# Fitting a nanobody to a surface of mixed chemistry

A binder for this site has to deal with several kinds of chemistry at once. Greasy leucines sit among charged glutamates and arginines, and loops expose backbone groups that need hydrogen-bond partners. Covering any of these displaces water, so whatever covers them has to offer something in return.

The target is an unannotated protein from an Actinomycetes bacterium, possibly a single domain of it, and the binder is a 121-residue nanobody.

Target sequence: MQIPSVVPQATLVSRFPTSDMDLAFVVPEEVSAESVRATILQATPTDQQSGWVAAQVELFDVFRSEQLGLGLKSLAFSLRFQAFDRTLTDEEVTEVRLKIIDAVEQQHRGHLRS

Starting nanobody: QVQLVETGGGSVQAGDSLTLSCAASERISNLYDLGWYRQVPGKEREPVAALRVDDDTTNYADSVEGRFTISRDNAKNTMYLRMSSLKPEDTAVYYCAALRSTGSGSLYDYWGQGTQVTVSS

This is the structural model for those sequences.
Amino acid sequence: MQIPSVVPQATLVSRFPTSDMDLAFVVPEEVSAESVRATILQATPTDQQSGWVAAQVELFDVFRSEQLGLGLKSLAFSLRFQAFDRTLTDEEVTEVRLKIIDAVEQQHRGHLRS
Amino acid sequence: QVQLVETGGGSVQAGDSLTLSCAASERISNLYDLGWYRQVPGKEREPVAALRVDDDTTNYADSVEGRFTISRDNAKNTMYLRMSSLKPEDTAVYYCAALRSTGSGSLYDYWGQGTQVTVSS
Repeated sequence: MQIPSVVPQATLVSRFPTSDMDLAFVVPEEVSAESVRATILQATPTDQQSGWVAAQVELFDVFRSEQLGLGLKSLAFSLRFQAFDRTLTDEEVTEVRLKIIDAVEQQHRGHLRS
Repeated sequence: QVQLVETGGGSVQAGDSLTLSCAASERISNLYDLGWYRQVPGKEREPVAALRVDDDTTNYADSVEGRFTISRDNAKNTMYLRMSSLKPEDTAVYYCAALRSTGSGSLYDYWGQGTQVTVSS
């Protein structure tokens, strides 16, 4: 019998608190929100040895304003992280945040709105 | 800190051309985005033109498309707004602006003090 080893047992539900943040990126108009979301997910550690569980990344606002400049838009994402085996430390969350910011800048010319 | 200084404003007649200049205190090739805005008293500042520094992509407000051209000269460290076929409704204070990326991944905007353009019918 060739049943996949991942009969969904699960979505394992972590017993540990989430770490939540919102990030808003200014990007060129031609950059899709989905491509930025994918970049954020790819920058999130999923190393099984690190115990990271999941990153939930959801776009909740697309903002256009004369003050941003022609050809630019702001994409706001709600980010939620948690590990299966621990509460994430502030240092771990900060490191992930910095990796995300760098990846979005490098791949999409995206920058945090100040 | 980016300092921006506009020159070239003045009073002209409808149909005339005028070129605004904006000198920057740091290399404009190092900035993220360059732009021109204008403001009529009692109204919100509005964008006029923008230039994306890394590839020179330009964008214009609909009201000036085809009449205004944004450009830059890296050797003179200056950006320009060439305005042709001027109309009385182009009367405003014109501001140059720049976006600069910080090392922390944030954008900050910098603004000149503005130059008056008055177009008489």

Residues are numbered sequentially along each chain, without an antibody numbering scheme. All structures and binding outcomes here are computational estimates, and none has been measured. A script chooses the mutations, and each variant is compared with the parent sequence, meaning the best design so far.

## 1. Y32D + D54Y + G105V

Q: Does Y32D + D54Y + G105V undermine what the parent sequence does well?

A: Yes, severely, in the prediction. In the parent, the binder's Tyr32 rests against target Leu72, Arg109 and His111, its Asp54 forms a salt bridge with target Arg109, and its Gly105 pairs backbones with target Leu112. The variant has no reliable pose. Losing a broad ring, removing a charge pair or constraining a flexible glycine could each be responsible.

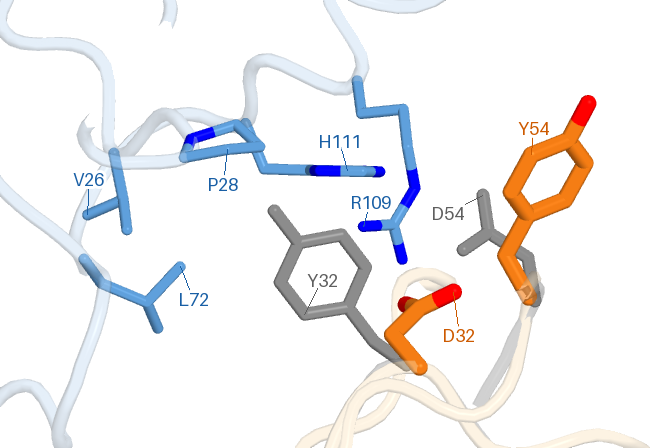
Y32D and D54Y overlaid on the parent's pose near target Leu72, Arg109 and His111, with old side chains gray, new ones orange and target residues blue. Here and below, any dashes link polar atoms that lie close in one sampled model; only those that persist from model to model count as bonds in the text.

## 2. S104D + Y108F

Q: Is S104D + Y108F likely to hurt the interaction?

A: Yes, it is predicted to hurt badly. In the binder's CDR3 loop, Ser104 only grazes target Ile101, while Tyr108 lies against target Ser114. Adding a charge and removing a hydroxyl leaves no dependable model of the complex, and these modest contacts do not explain why.

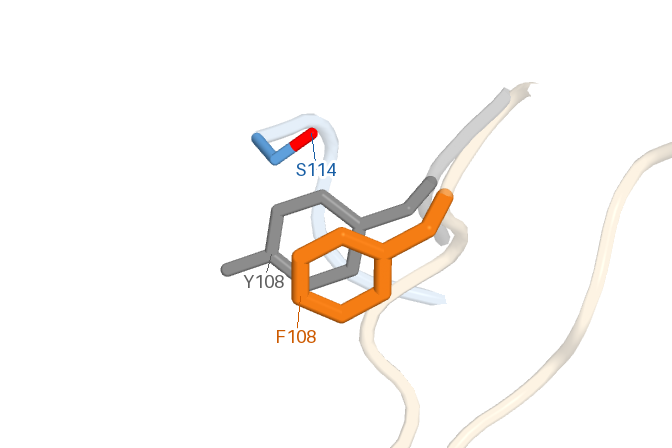
Y108F overlaid on the parent's pose beside target Ser114.

## 3. Y32P + R52V

Q: Does Y32P + R52V weaken or strengthen the association?

A: It greatly weakens the predicted association. The binder's Arg52 normally touches target Pro28 and pairs with Glu30, which short, neutral valine cannot do. Proline at binder position 32 also removes the ring that covers target His111 and restricts the CDR1 backbone. No convincing pose emerges, and either mutation might be the cause.

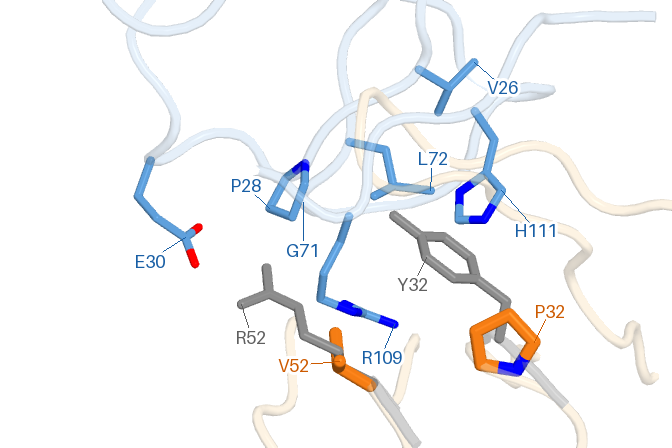
R52V and Y32P overlaid on the parent's pose near target Pro28, Glu30, Arg109 and His111.

## 4. D54Y + N59S + L107I

Q: What does D54Y + N59S + L107I do to affinity?

A: Predicted affinity falls sharply. The binder gives up Asp54's charge pairing and shortens Asn59, which touches target Leu70. Its Leu107 normally sits against target Val26 and His111 while bonding backbone to backbone with Leu112. Isoleucine branches closer to the backbone and may fit differently, but the pose is too uncertain to tell.

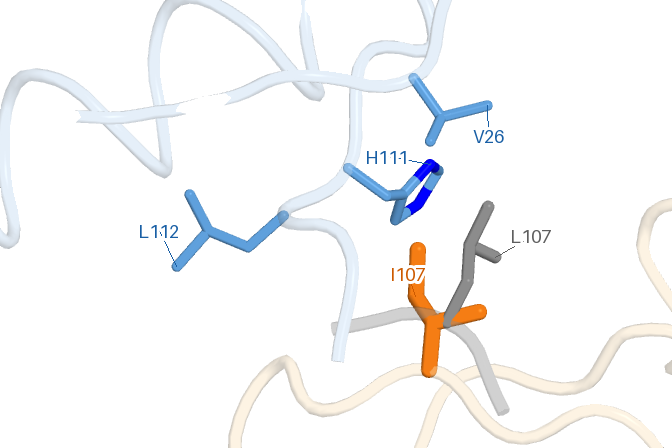
L107I overlaid on the parent's pose near target Val26, His111 and Leu112.

## 5. D33Y + S101V

Q: Does D33Y + S101V undermine the parent's fit?

A: No, it is predicted to build on it. Where the binder's Asp33 merely brushes target Leu72, Tyr33 covers Gly69 and Leu72 and hydrogen-bonds to the backbone of Leu70. A ring with a polar tip plausibly suits this greasy loop with its exposed backbone. Binder Val101 keeps serine's contact with target His111, minus the hydrogen bond.

Elsewhere, binder Asp55 gains a salt bridge to target Arg109, while some contacts made by binder Tyr32, Arg52 and Gly105 lapse. Both mutations carry forward into the new parent sequence.

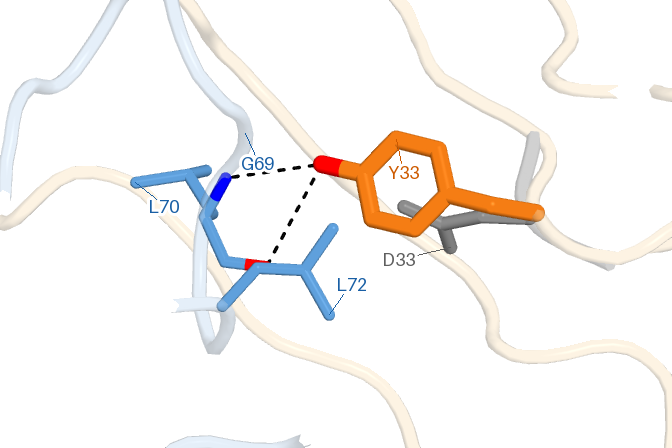
D33Y beside target Gly69, Leu70 and Leu72.

## 6. D54I + T57R + Y108D

Q: Should we expect D54I + T57R + Y108D to hurt the interaction?

A: Yes, the computed setback is large. The binder loses Asp54's salt bridge to target Arg109, gains a positive charge at position 57, which has no steady contact, and swaps Tyr108's ring near target Ser114 for a negative charge. Without a trustworthy pose, the effects cannot be separated.

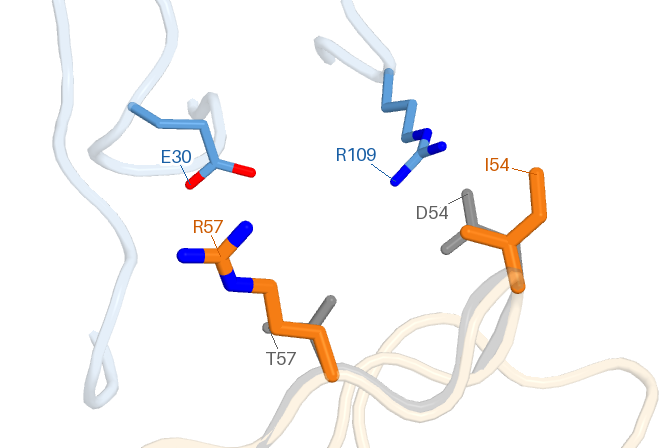
T57R and D54I overlaid on the parent's pose near target Glu30 and Arg109.

## 7. D54I + N59L + S106R

Q: Does D54I + N59L + S106R loosen or tighten the association?

A: It tightens the modelled association considerably. Binder Ile54 gives up the salt bridge but still lies against target Arg109 and hydrogen-bonds to it through its own backbone. Arginine has a hydrocarbon stem, so a nonpolar neighbour can suit it. Binder Leu59 extends asparagine's contact with target Leu70 to include Gly71.

Binder Arg106 keeps serine's contact with target Leu112, drops the one with Ser114 and bonds to Arg113's backbone, despite approaching the like-charged target Arg97. Binder Arg52 also gains a bond to target Gly71's backbone. All three mutations join the parent sequence and share the credit.

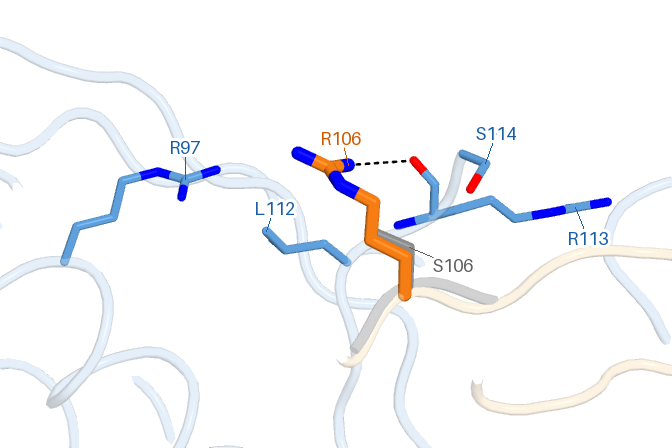
S106R among target Arg97, Leu112, Arg113 and Ser114.

## 8. I54S + L99R + R100S

Q: How does I54S + L99R + R100S affect affinity?

A: It is expected to reduce it steeply, and no clear pose remains. Serine offers target Arg109 less surface than binder Ile54 does. Binder Leu99 skims target Leu72 and Arg113, so arginine there could put a charge beside both a greasy residue and a like charge. Binder Arg100 has no steady contact to lose.

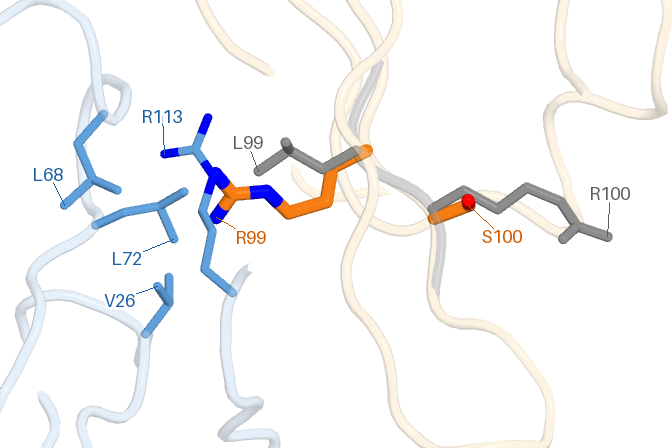
L99R and R100S overlaid on the parent's pose near target Leu72 and Arg113.

## 9. Y33L + I54D + Y108S

Q: Does Y33L + I54D + Y108S erode the parent's strengths?

A: Yes, heavily, according to the prediction, which finds no settled pose. Leucine cannot reproduce binder Tyr33's hydrogen bond to target Leu70, and serine lacks the reach of binder Tyr108, which now bonds to target Ser114. Binder Asp54 is present in earlier parents, so the lost tyrosines seem the likelier cause.

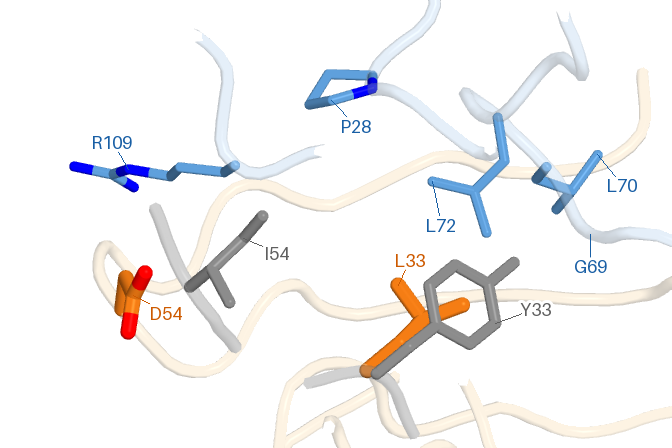
Y33L and I54D overlaid on the parent's pose near target Leu70, Leu72 and Arg109.

## 10. I54K + L107S

Q: Is I54K + L107S liable to harm the interaction?

A: Yes, the predicted harm is severe. Lysine replaces binder Ile54's snug contact with a positive charge beside target Arg109. Serine removes the nonpolar bulk that binder Leu107 sets against target Val26 and His111, which may help hold its backbone against Leu112 and Ser114. Both explanations are inferences, since the variant cannot be placed reliably.

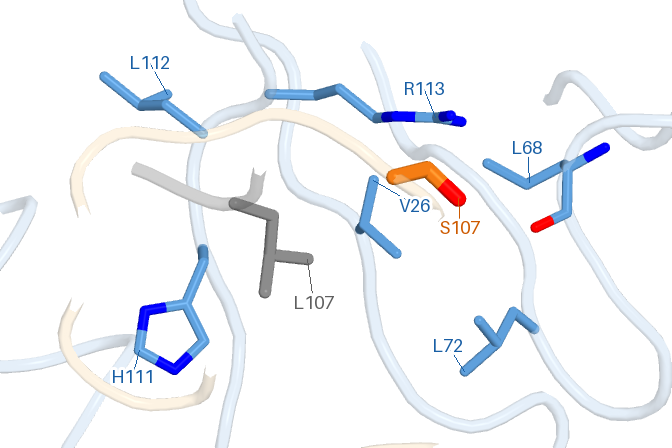
L107S overlaid on the parent's pose near target Val26, His111 and Leu112.

## 11. S29E + Y33R + L59N

Q: Does S29E + Y33R + L59N strengthen or weaken the association?

A: It weakens it drastically in the model, leaving the pose unresolved. Binder Ser29 has no regular contact, but binder Tyr33 and Leu59 both cover target Leu70. Charged arginine and polar asparagine are probably poorer partners for that hydrophobic side chain.

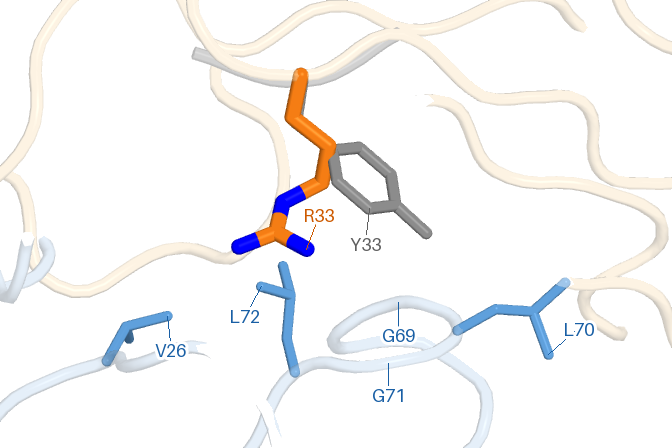
Y33R overlaid on the parent's pose beside target Gly69, Leu70, Gly71 and Leu72.

## 12. Y33F + L107A + Y108W

Q: What happens to affinity with Y33F + L107A + Y108W?

A: Computed affinity drops a long way. Phenylalanine keeps binder Tyr33's ring but lacks the hydroxyl that bonds to target Leu70. Alanine strips away most of binder Leu107's side chain, and tryptophan changes the shape and bonding that binder Tyr108 offers target Ser114. No credible pose results, and the hydroxyl's own importance stays unproven.

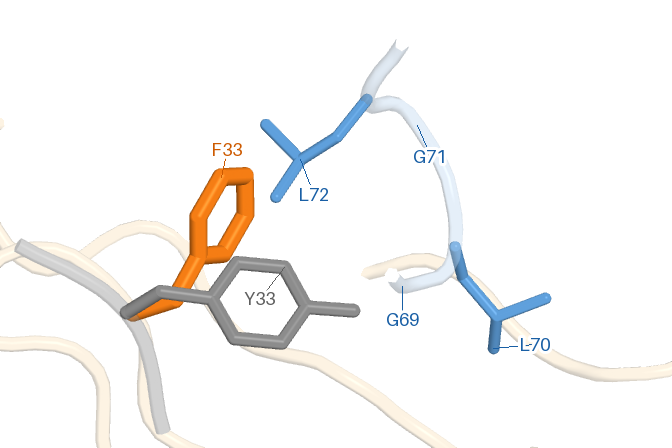
Y33F overlaid on the parent's pose beside target Gly69, Leu70, Gly71 and Leu72.

## 13. L59H + Y108Q

Q: Does L59H + Y108Q undercut what the parent already does well?

A: Yes, it plainly undercuts the predicted fit, though a pose survives. Binder His59 touches target Leu70 and Gly71 as leucine does, but is more polar. Binder Gln108 hardly reaches target Ser114, losing tyrosine's packing and hydrogen bond. Binder Ala50 and Arg52 also slip from the target's Leu70–Leu72 stretch, a loss that binder Tyr32's renewed contact with Leu72 apparently cannot offset.

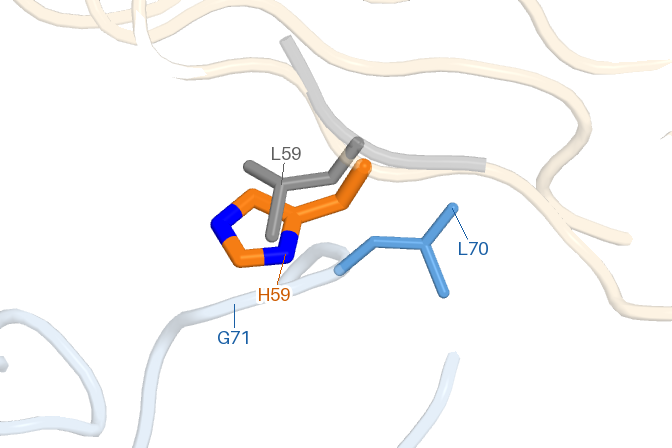
L59H beside target Leu70 and Gly71.

## 14. Y33I + D109P

Q: Is Y33I + D109P likely to damage the interaction?

A: Yes, extensive damage is predicted, with no firm pose. Isoleucine has neither the ring nor the hydroxyl that binder Tyr33 presents to the target's Leu70 loop. Binder Asp109 is only at the fringe of target Arg113, but proline removes its complementary charge and may distort CDR3.

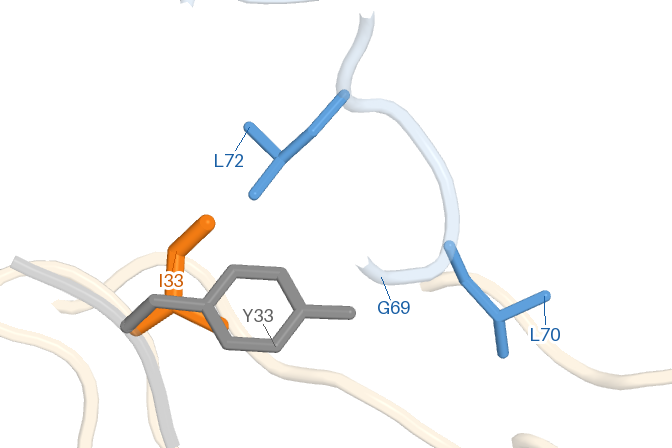
Y33I overlaid on the parent's pose beside target Gly69, Leu70 and Leu72.

## 15. D55N + L59N + D109S

Q: Does D55N + L59N + D109S make the association weaker or stronger?

A: Much weaker, as modelled. Binder Asp55 and Asp109 lightly touch target Arg109 and Arg113 respectively, and neutralising them may remove attraction that acts over a distance. Asparagine also replaces binder Leu59's hydrophobic cover on target Leu70. The placement is too doubtful to show which matters more.

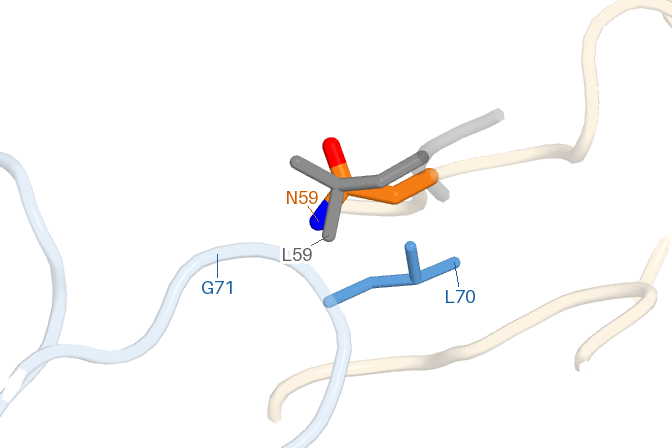
L59N beside target Leu70 and Gly71.

## 16. L34M + T57R + L99M

Q: What does L34M + T57R + L99M do to affinity?

A: It raises predicted affinity. Binder Arg57 forms a salt bridge with target Glu30, where threonine makes no steady contact. Flexible binder Met99 settles against target Leu72, which leucine only skims. Binder position 34 stays out of contact, so any contribution from it is unexplained. Binder Arg52 loses contact with target Leu72, and binder Ile54 loses its backbone bond to Arg109.

All three mutations are kept. With both D54I and T57R now accepted, Y108D becomes the main suspect in variant 6, although the parent there differs.

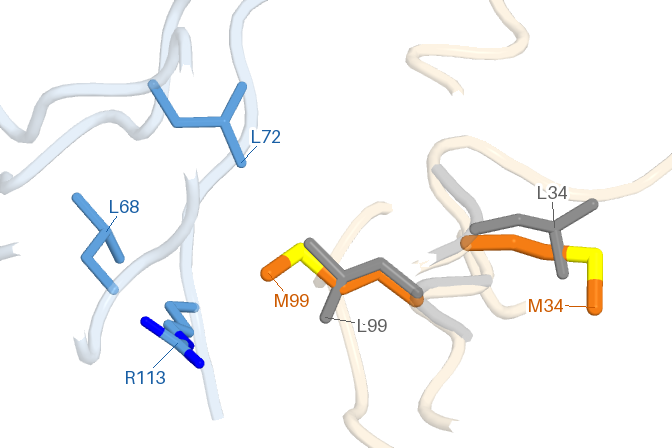
L99M and L34M near target Leu68, Leu72 and Arg113.

## What this target wants

Variant 16 is the best design overall, with a confidently modelled interface and far better predicted binding than the start. It carries D33Y + L34M + D54I + T57R + N59L + L99M + S101V + S106R.

Final nanobody: QVQLVETGGGSVQAGDSLTLSCAASERISNLYYMGWYRQVPGKEREPVAALRVIDDRTLYADSVEGRFTISRDNAKNTMYLRMSSLKPEDTAVYYCAAMRVTGSGRLYDYWGQGTQVTVSS

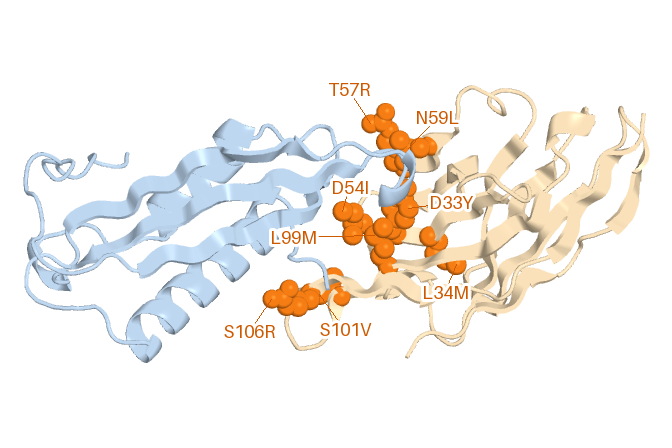
The whole final complex, with the target pale blue, the binder pale orange and side chains that differ from the start as orange spheres.

Because mutations always arrive in groups, each positional preference is an inference. Over the target's Gly69–Leu72 loop, the predictions favor hydrophobic cover with a well-placed polar tip: binder Tyr33, Leu59 and Met99, backed by Pro47 and Ala50. For target Glu30, they favor positive partners, binder Arg52 and Arg57.

Around target Arg109 and His111, they favor packing by binder Tyr32, Ile54 and Val101. Along the target's Leu112–Ser114 tail, they favor backbone pairing by binder Leu107, flanked by long Arg106 and aromatic Tyr108, with binder Asp109 answering the charge of target Arg113.

The changes to avoid, on these predictions, are replacing binder Tyr32, Tyr33, Arg52, Leu107 or Tyr108, making position 59 polar, putting a positive charge at 54 or 99, and removing the binder's acids near the target's arginines.